# Substitutions in a Minibinder Against a Nucleotidyltransferase Domain Protein

The target is a polymerase beta nucleotidyltransferase domain-containing protein, and the sequence shown may be a single domain of it.

Target sequence: MNTTKHSLKLSQKEAVVKKISSYLHGECDEITAAYLFGSFVTEDSFADIDLGIITNVEPESSLNYELNLESKLERVIKYPMDIRIINRAPLSFCQSVIRNGRIVVDRDPNMRADFEGLILKKYFDFAPFHRRYLQEVINAPI

Starting minibinder, 67 residues: SEVPVLRAQLKGIAAEIAYRESNAKSERQRREYRNLLDAVLENAARFKTAPELSRLVTKALRQMADI

Backbone model:
């Protein structure tokens, strides 16, 4: 596990974001949308840079696709990345990425709007049930 | 010394993926487990360092759970 923490000023973070966006736009035509999320976006320090991607094709191996893209981007930006294809990722994960993420690629805004709309609709239909369960687990009397 | 532990974990993960492939509920799921297994074995042979192998462990477990 990567235990090294990095801390960057806002201007330095924006430079990294530009490098990621430029690489994805120039080299990854199959990526129709991409979100930066996690501590890189929400906190002052981070161990790696989380990227959620929507692709217009399903790779034969999502593992190899993610590993290869991580390796290529890490050589460009010099920070560890954790890249996840979210086309069929768990509902709660997708909702978190949509809610808290920052768009860095948006090649098909109608597709992205449809994806986000569907995830949010499914999440809210399920959320009262899910939220109640989590509350019971987290706040159970000791 | 971490490398031998991580390789043992990958062997166990590969065995579990193979088990799930043989018990897959659909041809799509079977193909996804097969492709994951092949990718894990290929990268386990290629990766030499603990950070590389640790990343492979994490991704293999995540991908297996998503199928």
């Amino acid at each position: 596990m990567n235990t090294t923490k990095h801390s960057l000023k806002l201007s330095q973070k924006e430079a990294v974001v530009k490098k990621i966006s430029s690489y994805l736009h120039g080299e990854c035509d199959e990526i129709t949308a991409a979100y930066l999320f996690g501590s890189f976006v929400t906190e002052d320090s981070f161990a790696d840079i989380d990227l959620g991607i929507i692709t217009n094709v399903e790779p034969e191996s999502s593992l190899n696709y993610e590993l290869n893209l991580e390796s290529k981007l890490e050589r460009v930006i010099k920070y560890p990345m954790d890249i996840r294809i979210i086309n069929r990722a768990p509902l709660s994960f997708c909702q978190s990425v949509i809610r808290n993420g920052r768009i860095v690629v948006d090649r098909d805004p109608n597709m992205r709007a449809d994806f986000e709309g569907l995830i949010l609709k499914k999440y809210f239909d399920f959320a009262p049930f899910h939220r109640r369960y989590l509350q019971e687990v987290i706040n159970a009397p000791i | 010394s971490e490398v031998p532990v991580l390789r043992a974990q990958l062997k166990g993960i590969a065995a579990e993926i193979a088990y799930r492939e043989s018990n897959a509920k659909s041809e799509r799921q079977r193909r996804e487990y097969r492709n994951l297994l092949d990718a894990v074995l290929e990268n386990a042979a290629r990766f030499k360092t603990a950070p590389e192998l640790s990343r492979l462990v994490t991704k293999a477990l995540r991908q297996m759970a998503d199928i």

The target site centres on a helix bearing hydrophobic Leu63 and Leu67, polar Asn64, and acidic Glu66, Glu70 and Glu74. A strand contributes Asp82 and Arg84, with loops completing the surface. The binder approaches mainly through its second and third helices.

All structures and changes in binding described here are computed predictions, unconfirmed by measurement. Each trial modifies the parent sequence, the best design so far, and only predicted improvements are carried forward.

## Trial 1: Arg55Lys

Carrying Arg55Lys, the binder is predicted to bind more strongly than the parent sequence. On the binder's third helix, lysine, like arginine, lies against target Leu67 and forms salt bridges with Glu70 and Glu74. Binder Lys59 stops packing against target Glu66. These contacts do not explain the gain. The substitution is kept.

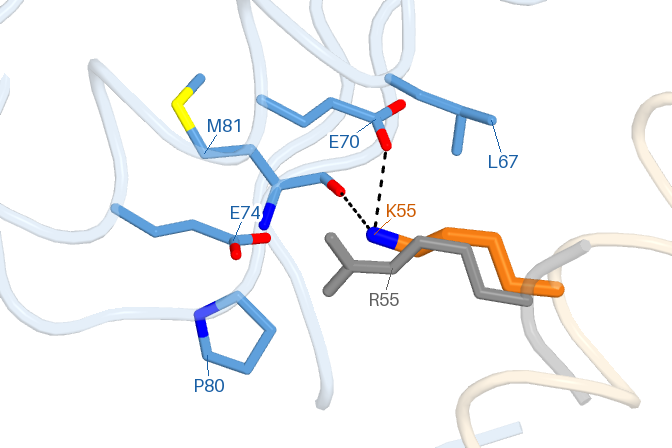
Arg55Lys near target Leu67, Glu70 and Glu74, with the old side chain in gray, the new in orange and target residues in blue. Throughout, dashed lines are the polar contacts of just the one model drawn; the discussion ignores those that don't recur across predictions.

## Trial 2: Leu56Ala/Asp66Glu

With Leu56Ala/Asp66Glu included, the binder is expected to fall far short of the parent sequence. Binder Leu56 rests on target Leu63, whereas alanine only grazes Leu63 and Leu67. Further along the third helix, glutamate preserves the salt bridge to target Arg84 and reaches Pro90. Lost hydrophobic packing is a plausible cause, although neither substitution is tested alone.

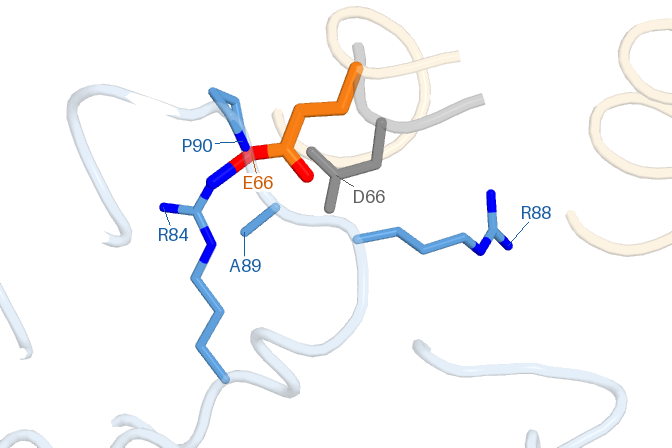
Asp66Glu beside target Arg84 and Pro90.

## Trial 3: Asn43Asp

The Asn43Asp variant's predicted affinity sinks far below that of the parent sequence. Asn43, on the binder's second helix, hydrogen-bonds to target Asn64, but the variant cannot be placed reliably. Aspartate has a similar shape, so the likely problem is its negative charge or its inability to donate a side-chain hydrogen bond.

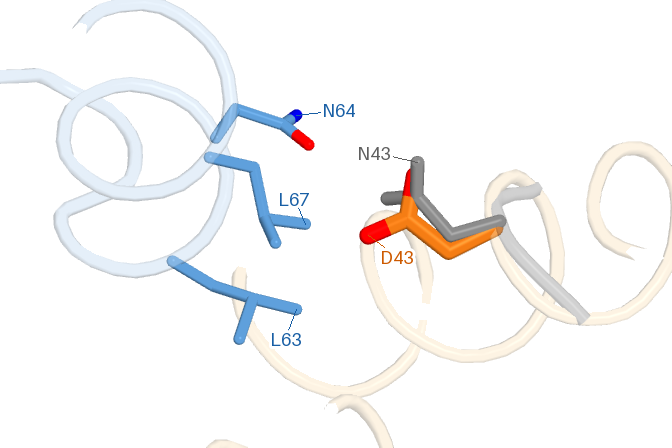
Asn43Asp laid onto the earlier design's pose, near target Leu63, Asn64 and Leu67.

## Trial 4: Pro51Ala/Gln63His

Carrying Pro51Ala/Gln63His, the binder forms a stronger modelled interaction than the parent sequence. Binder position 51 only brushes target Met1, before and after. Histidine reproduces glutamine's packing against target Ser62 and Leu63 and its hydrogen bond to Glu66. The ring may fit better, or alanine may suit the third helix, but the contacts cannot decide. Both substitutions are kept.

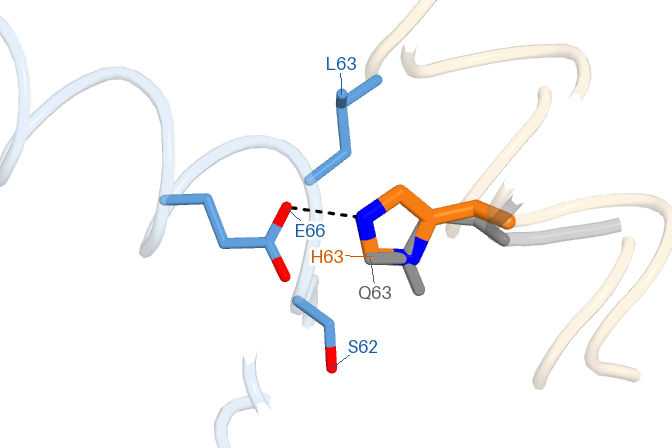
Gln63His beside target Ser62, Leu63 and Glu66.

## Trial 5: Arg28Trp/Arg62Lys

As long as Arg28Trp/Arg62Lys is included, the binder is expected to underperform the parent sequence. Tryptophan, on the second helix, gives up a salt bridge to target Glu58, and binder Glu32 loses its bridge to target Arg88. Binder Lys62 still pairs with target Asp82 but no longer lies against Arg84. New packing by binder Lys59 apparently fails to offset these losses.

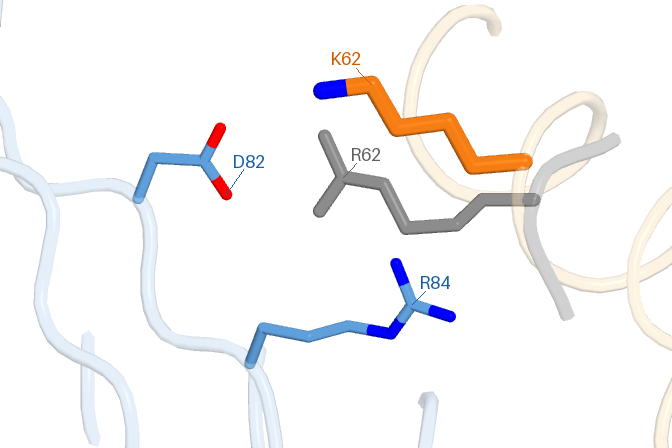
Arg62Lys with target Asp82 and Arg84.

## Trial 6: Ala39Leu/Asp66Asn

The Ala39Leu/Asp66Asn variant's computed affinity drops far below that of the parent sequence. Beforehand, binder Ala39 sits against target Leu63, while binder Asp66 pairs with target Arg84 and touches Pro90. The variant yields no dependable model of the complex. Leucine may crowd a tight spot, but its effect is not separated from the loss of charge.

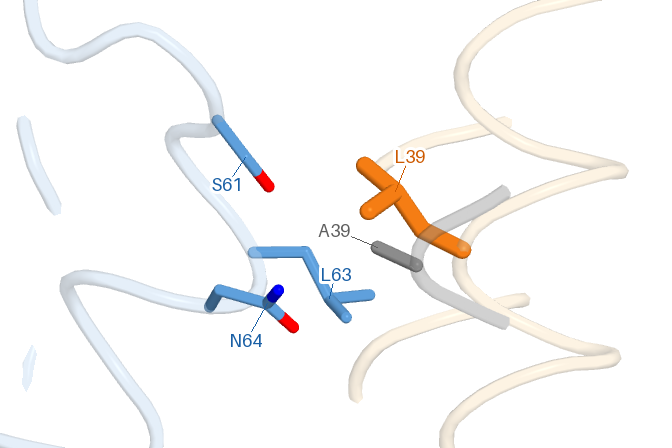
Ala39Leu near target Ser61, Leu63 and Asn64.

## Trial 7: Val40Leu/Leu56Phe

Carrying Val40Leu/Leu56Phe, the binder is predicted to bind far more weakly than the parent sequence. Binder position 40 stays in marginal contact with target Leu63. Phenylalanine extends position 56's packing from target Leu63 to Leu67 as well, while binder Lys55 loses its hold on that second leucine. The larger ring may displace a useful neighbour, though Val40Leu could also contribute.

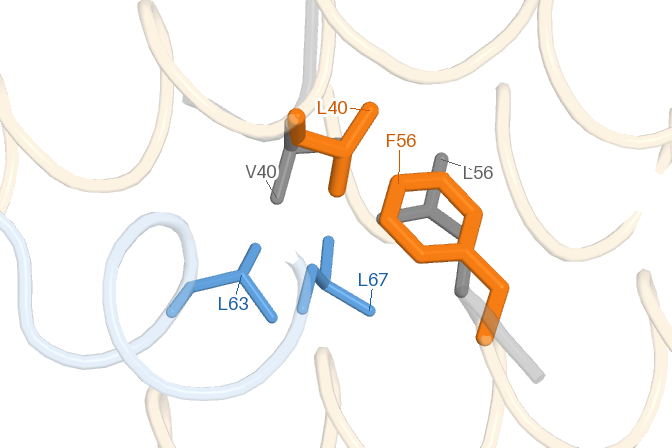
Leu56Phe and Val40Leu with target Leu63 and Leu67.

## Trial 8: Glu32Asp/Glu42Asp

With Glu32Asp/Glu42Asp included, the binder is expected to track the parent sequence closely. Shortening these second-helix side chains removes position 32's salt bridge to target Arg88 and position 42's faint contact with target Asn64. It also ends an acid's close approach to target Glu58, so lost attraction and relieved repulsion may cancel. Neither substitution is kept.

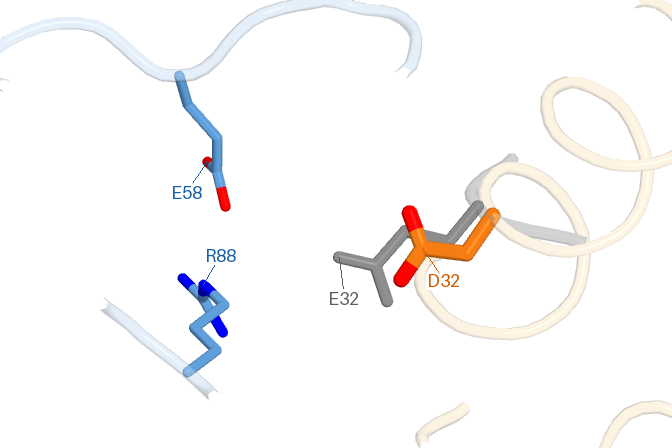
Glu32Asp with target Glu58 and Arg88.

## Trial 9: Glu2Gln/Asp66Arg

The Glu2Gln/Asp66Arg variant's predicted affinity stays about level with that of the parent sequence. Glutamine, in the binder's opening loop, settles against target Met1, which glutamate only skims. Arginine trades contacts with target Arg84 and Pro90 for a hydrogen bond to the Ile85 backbone, and binder Leu56 loses its packing against target Leu63. The salt bridge at binder position 66 therefore seems replaceable.

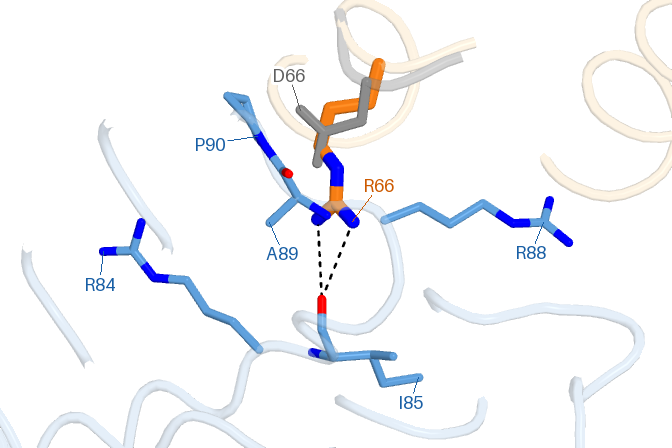
Asp66Arg near target Arg84, Ile85 and Pro90.

## Trial 10: Leu36Met/Lys59Arg

Carrying Leu36Met/Lys59Arg, the binder forms a weaker modelled interaction than the parent sequence. Binder Lys59 lies across target Leu63 and Leu67, pairs with Glu66, Glu70 and Asp82, and hydrogen-bonds to the Ile83 backbone. Arginine retains only Glu70 and Asp82 as partners, suggesting that its broad tip fits this acidic cluster poorly. Methionine also loosens position 36's contact with target Leu63, and binder Phe47 and Leu56 lose their packing.

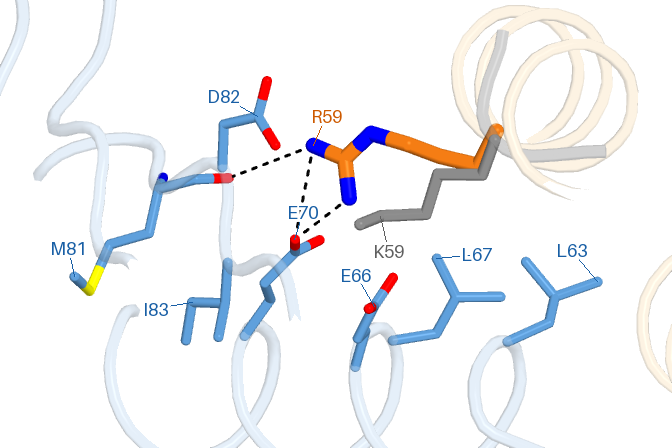
Lys59Arg among target Leu63, Glu66, Leu67, Glu70, Asp82 and Ile83.

## Trial 11: Lys59Gln/Asp66Thr

As long as Lys59Gln/Asp66Thr is included, the binder is expected to lag far behind the parent sequence. Neutral glutamine forfeits lysine's salt bridges and backbone hydrogen bond, while threonine keeps target Pro90 but releases Arg84. Binder Lys55 and Leu56 also lose contacts. Removing a positive charge from the acidic cluster is the likeliest explanation, though it is not isolated here.

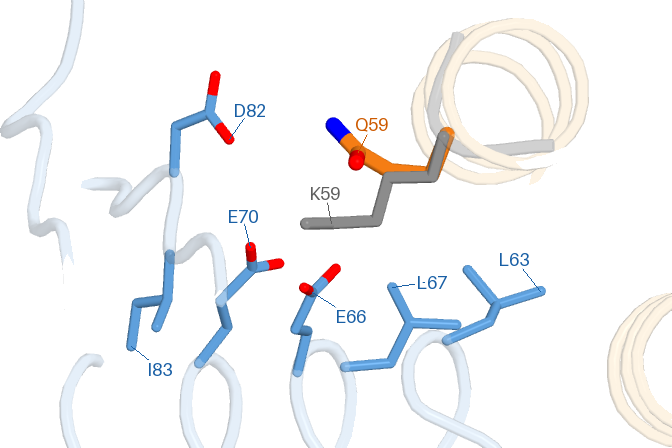
Lys59Gln facing target Glu66, Glu70 and Asp82.

## Trial 12: Ala50Pro/Arg62Thr

The Ala50Pro/Arg62Thr variant's computed affinity falls far below that of the parent sequence. Binder Arg62 pairs with target Asp82 and lies along Arg84 despite their like charges. The shorter threonine loses the salt bridge and scarcely reaches Arg84. Proline drops a slight contact with target Met1 and might also alter the start of the third helix.

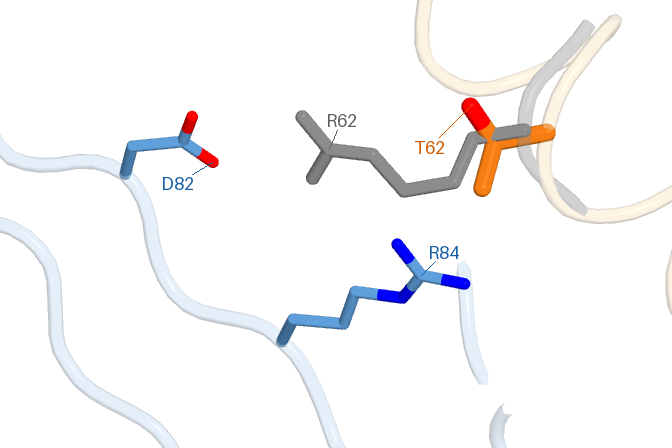
Arg62Thr with target Asp82 and Arg84.

## Trial 13: Asn35His/Arg62Asp

Carrying Asn35His/Arg62Asp, the binder is predicted to hold the target far more weakly than the parent sequence does. Histidine replaces a hydrogen bond to the target's Glu60 backbone with simple packing. Aspartate loses arginine's contacts with the target strand, where Asp82 may repel it. Binder Arg28 and Leu56 also lose their respective contacts with target Glu58 and Leu63, so both helices are affected.

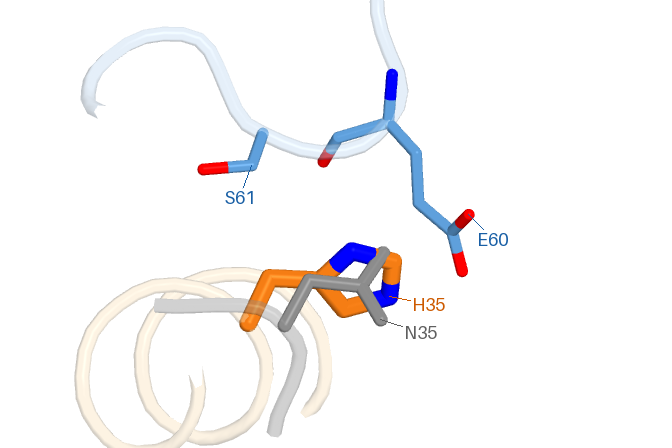
Asn35His beside target Glu60 and Ser61.

## Trial 14: Leu56Trp

With Leu56Trp included, the binder is expected to underperform the parent sequence by a wide margin. Tryptophan covers target Leu67 as well as Leu63, and new hydrogen bonds reach target Asn64 and Asn68 from elsewhere. However, binder Lys55 leaves target Leu67, as it does with phenylalanine, and binder Arg28 loses its salt bridge. This lone substitution suggests that bulk here disturbs the fit even while adding contacts.

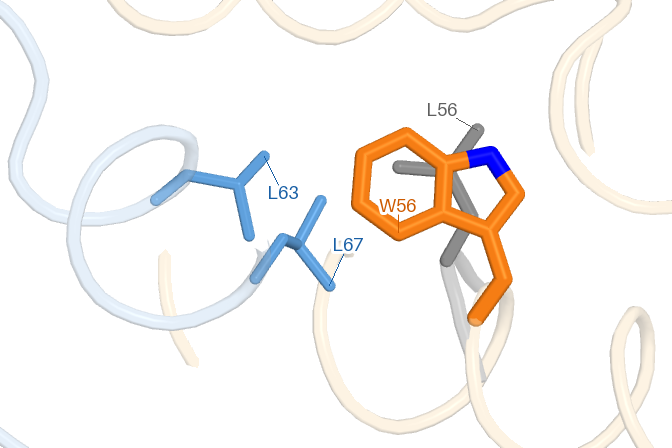
Leu56Trp against target Leu63 and Leu67.

## Trial 15: Lys25Glu

The Lys25Glu variant's predicted affinity remains close to that of the parent sequence. Neither side chain at this binder loop position makes lasting contact with the target, which probably explains why the charge reversal is tolerated. It is not kept.

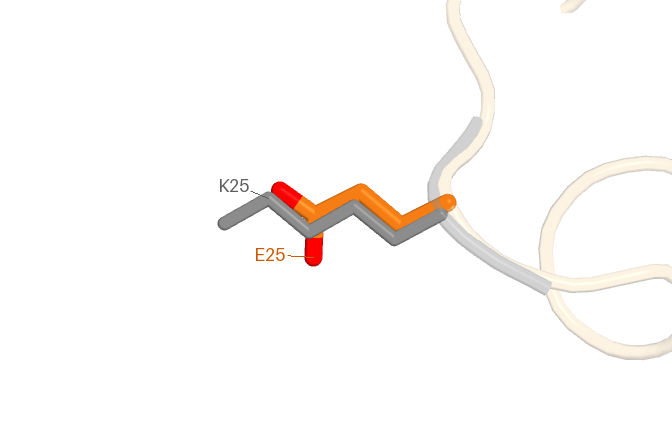
Lys25Glu, with no target residue close enough to be drawn.

## Trial 16: Ala44Ser/Asp66Asn

Carrying Ala44Ser/Asp66Asn, the binder forms a stronger modelled interaction than the parent sequence. Binder position 44 has no stable target contact before or after. Asparagine exchanges contacts with target Arg84 and Pro90 for a hydrogen bond to the Arg88 backbone. That bond may help, though an indirect effect of serine remains possible. The result also points to Ala39Leu as the likelier problem in trial 6. Both new substitutions are kept.

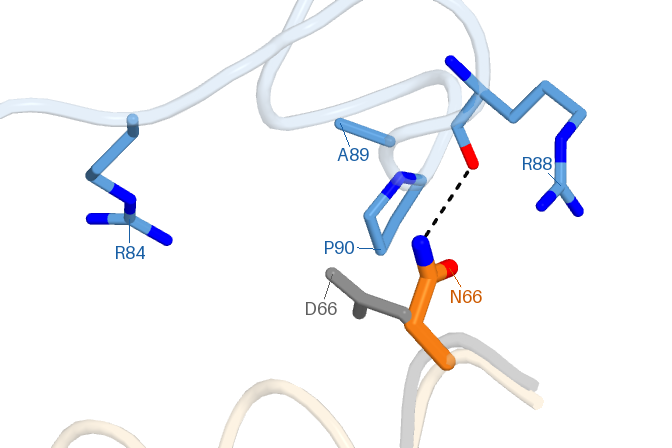
Asp66Asn near target Arg84, Arg88 and Pro90.

## Trial 17: His63Glu/Asn66Asp

As long as His63Glu/Asn66Asp is included, the binder is expected to do far worse than the parent sequence. Glutamate merely grazes target Ser62, losing histidine's packing against Leu63 and hydrogen bond to Glu66, plausibly because the two acids repel. Aspartate regains the salt bridge to target Arg84 but gives up the Arg88 backbone bond, which may add to the cost.

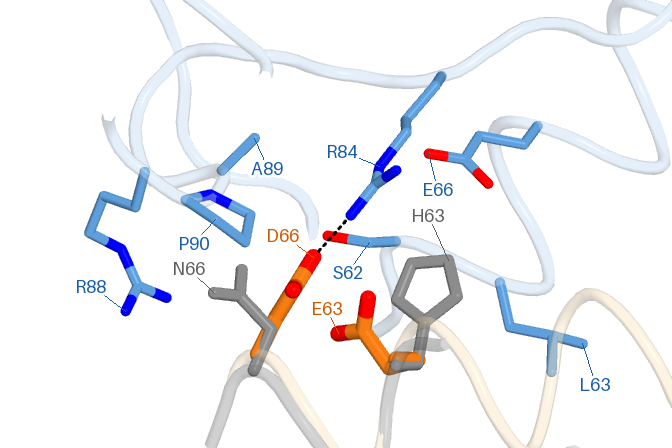
His63Glu and Asn66Asp with target Ser62, Leu63, Glu66, Arg84 and Arg88.

## The resulting design

The best design comes from trial 16 and carries Ala44Ser/Pro51Ala/Arg55Lys/Gln63His/Asp66Asn. It is predicted to bind far better than the starting design, with a confidently modelled interface.

Final sequence: SEVPVLRAQLKGIAAEIAYRESNAKSERQRREYRNLLDAVLENSARFKTAAELSKLVTKALRHMANI

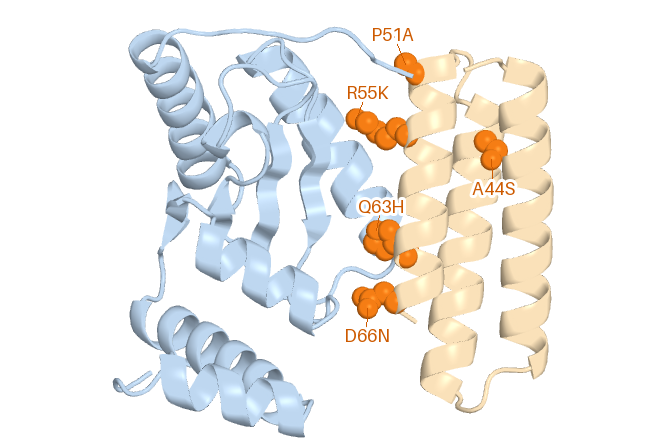
The final complex, with the target in pale blue, the binder in pale orange and side chains that differ from the start as orange spheres.

## What this target wants from a binder

The predictions favor positive side chains facing the target's acidic cluster of Glu66, Glu70, Glu74 and Asp82: lysine at binder positions 55 and 59, and arginine at 62. Around target Leu63 and Leu67, they favor closely fitted hydrophobic packing, supplied by binder Leu36, Ala39, Phe47 and Leu56. Hydrogen bonds from binder Asn35, Asn43, His63 and Asn66, plus a salt bridge from Arg28, support this core.

The predictions argue against acids at binder positions 43, 62 and 63, removing the charge at 59, enlarging 39, and making 56 much smaller or larger than leucine. Binder positions 25, 32 and 42 appear more tolerant. The preferences at 43 and 55, and against tryptophan at 56, rest on single substitutions, while the others are inferred from paired changes or modelled contacts.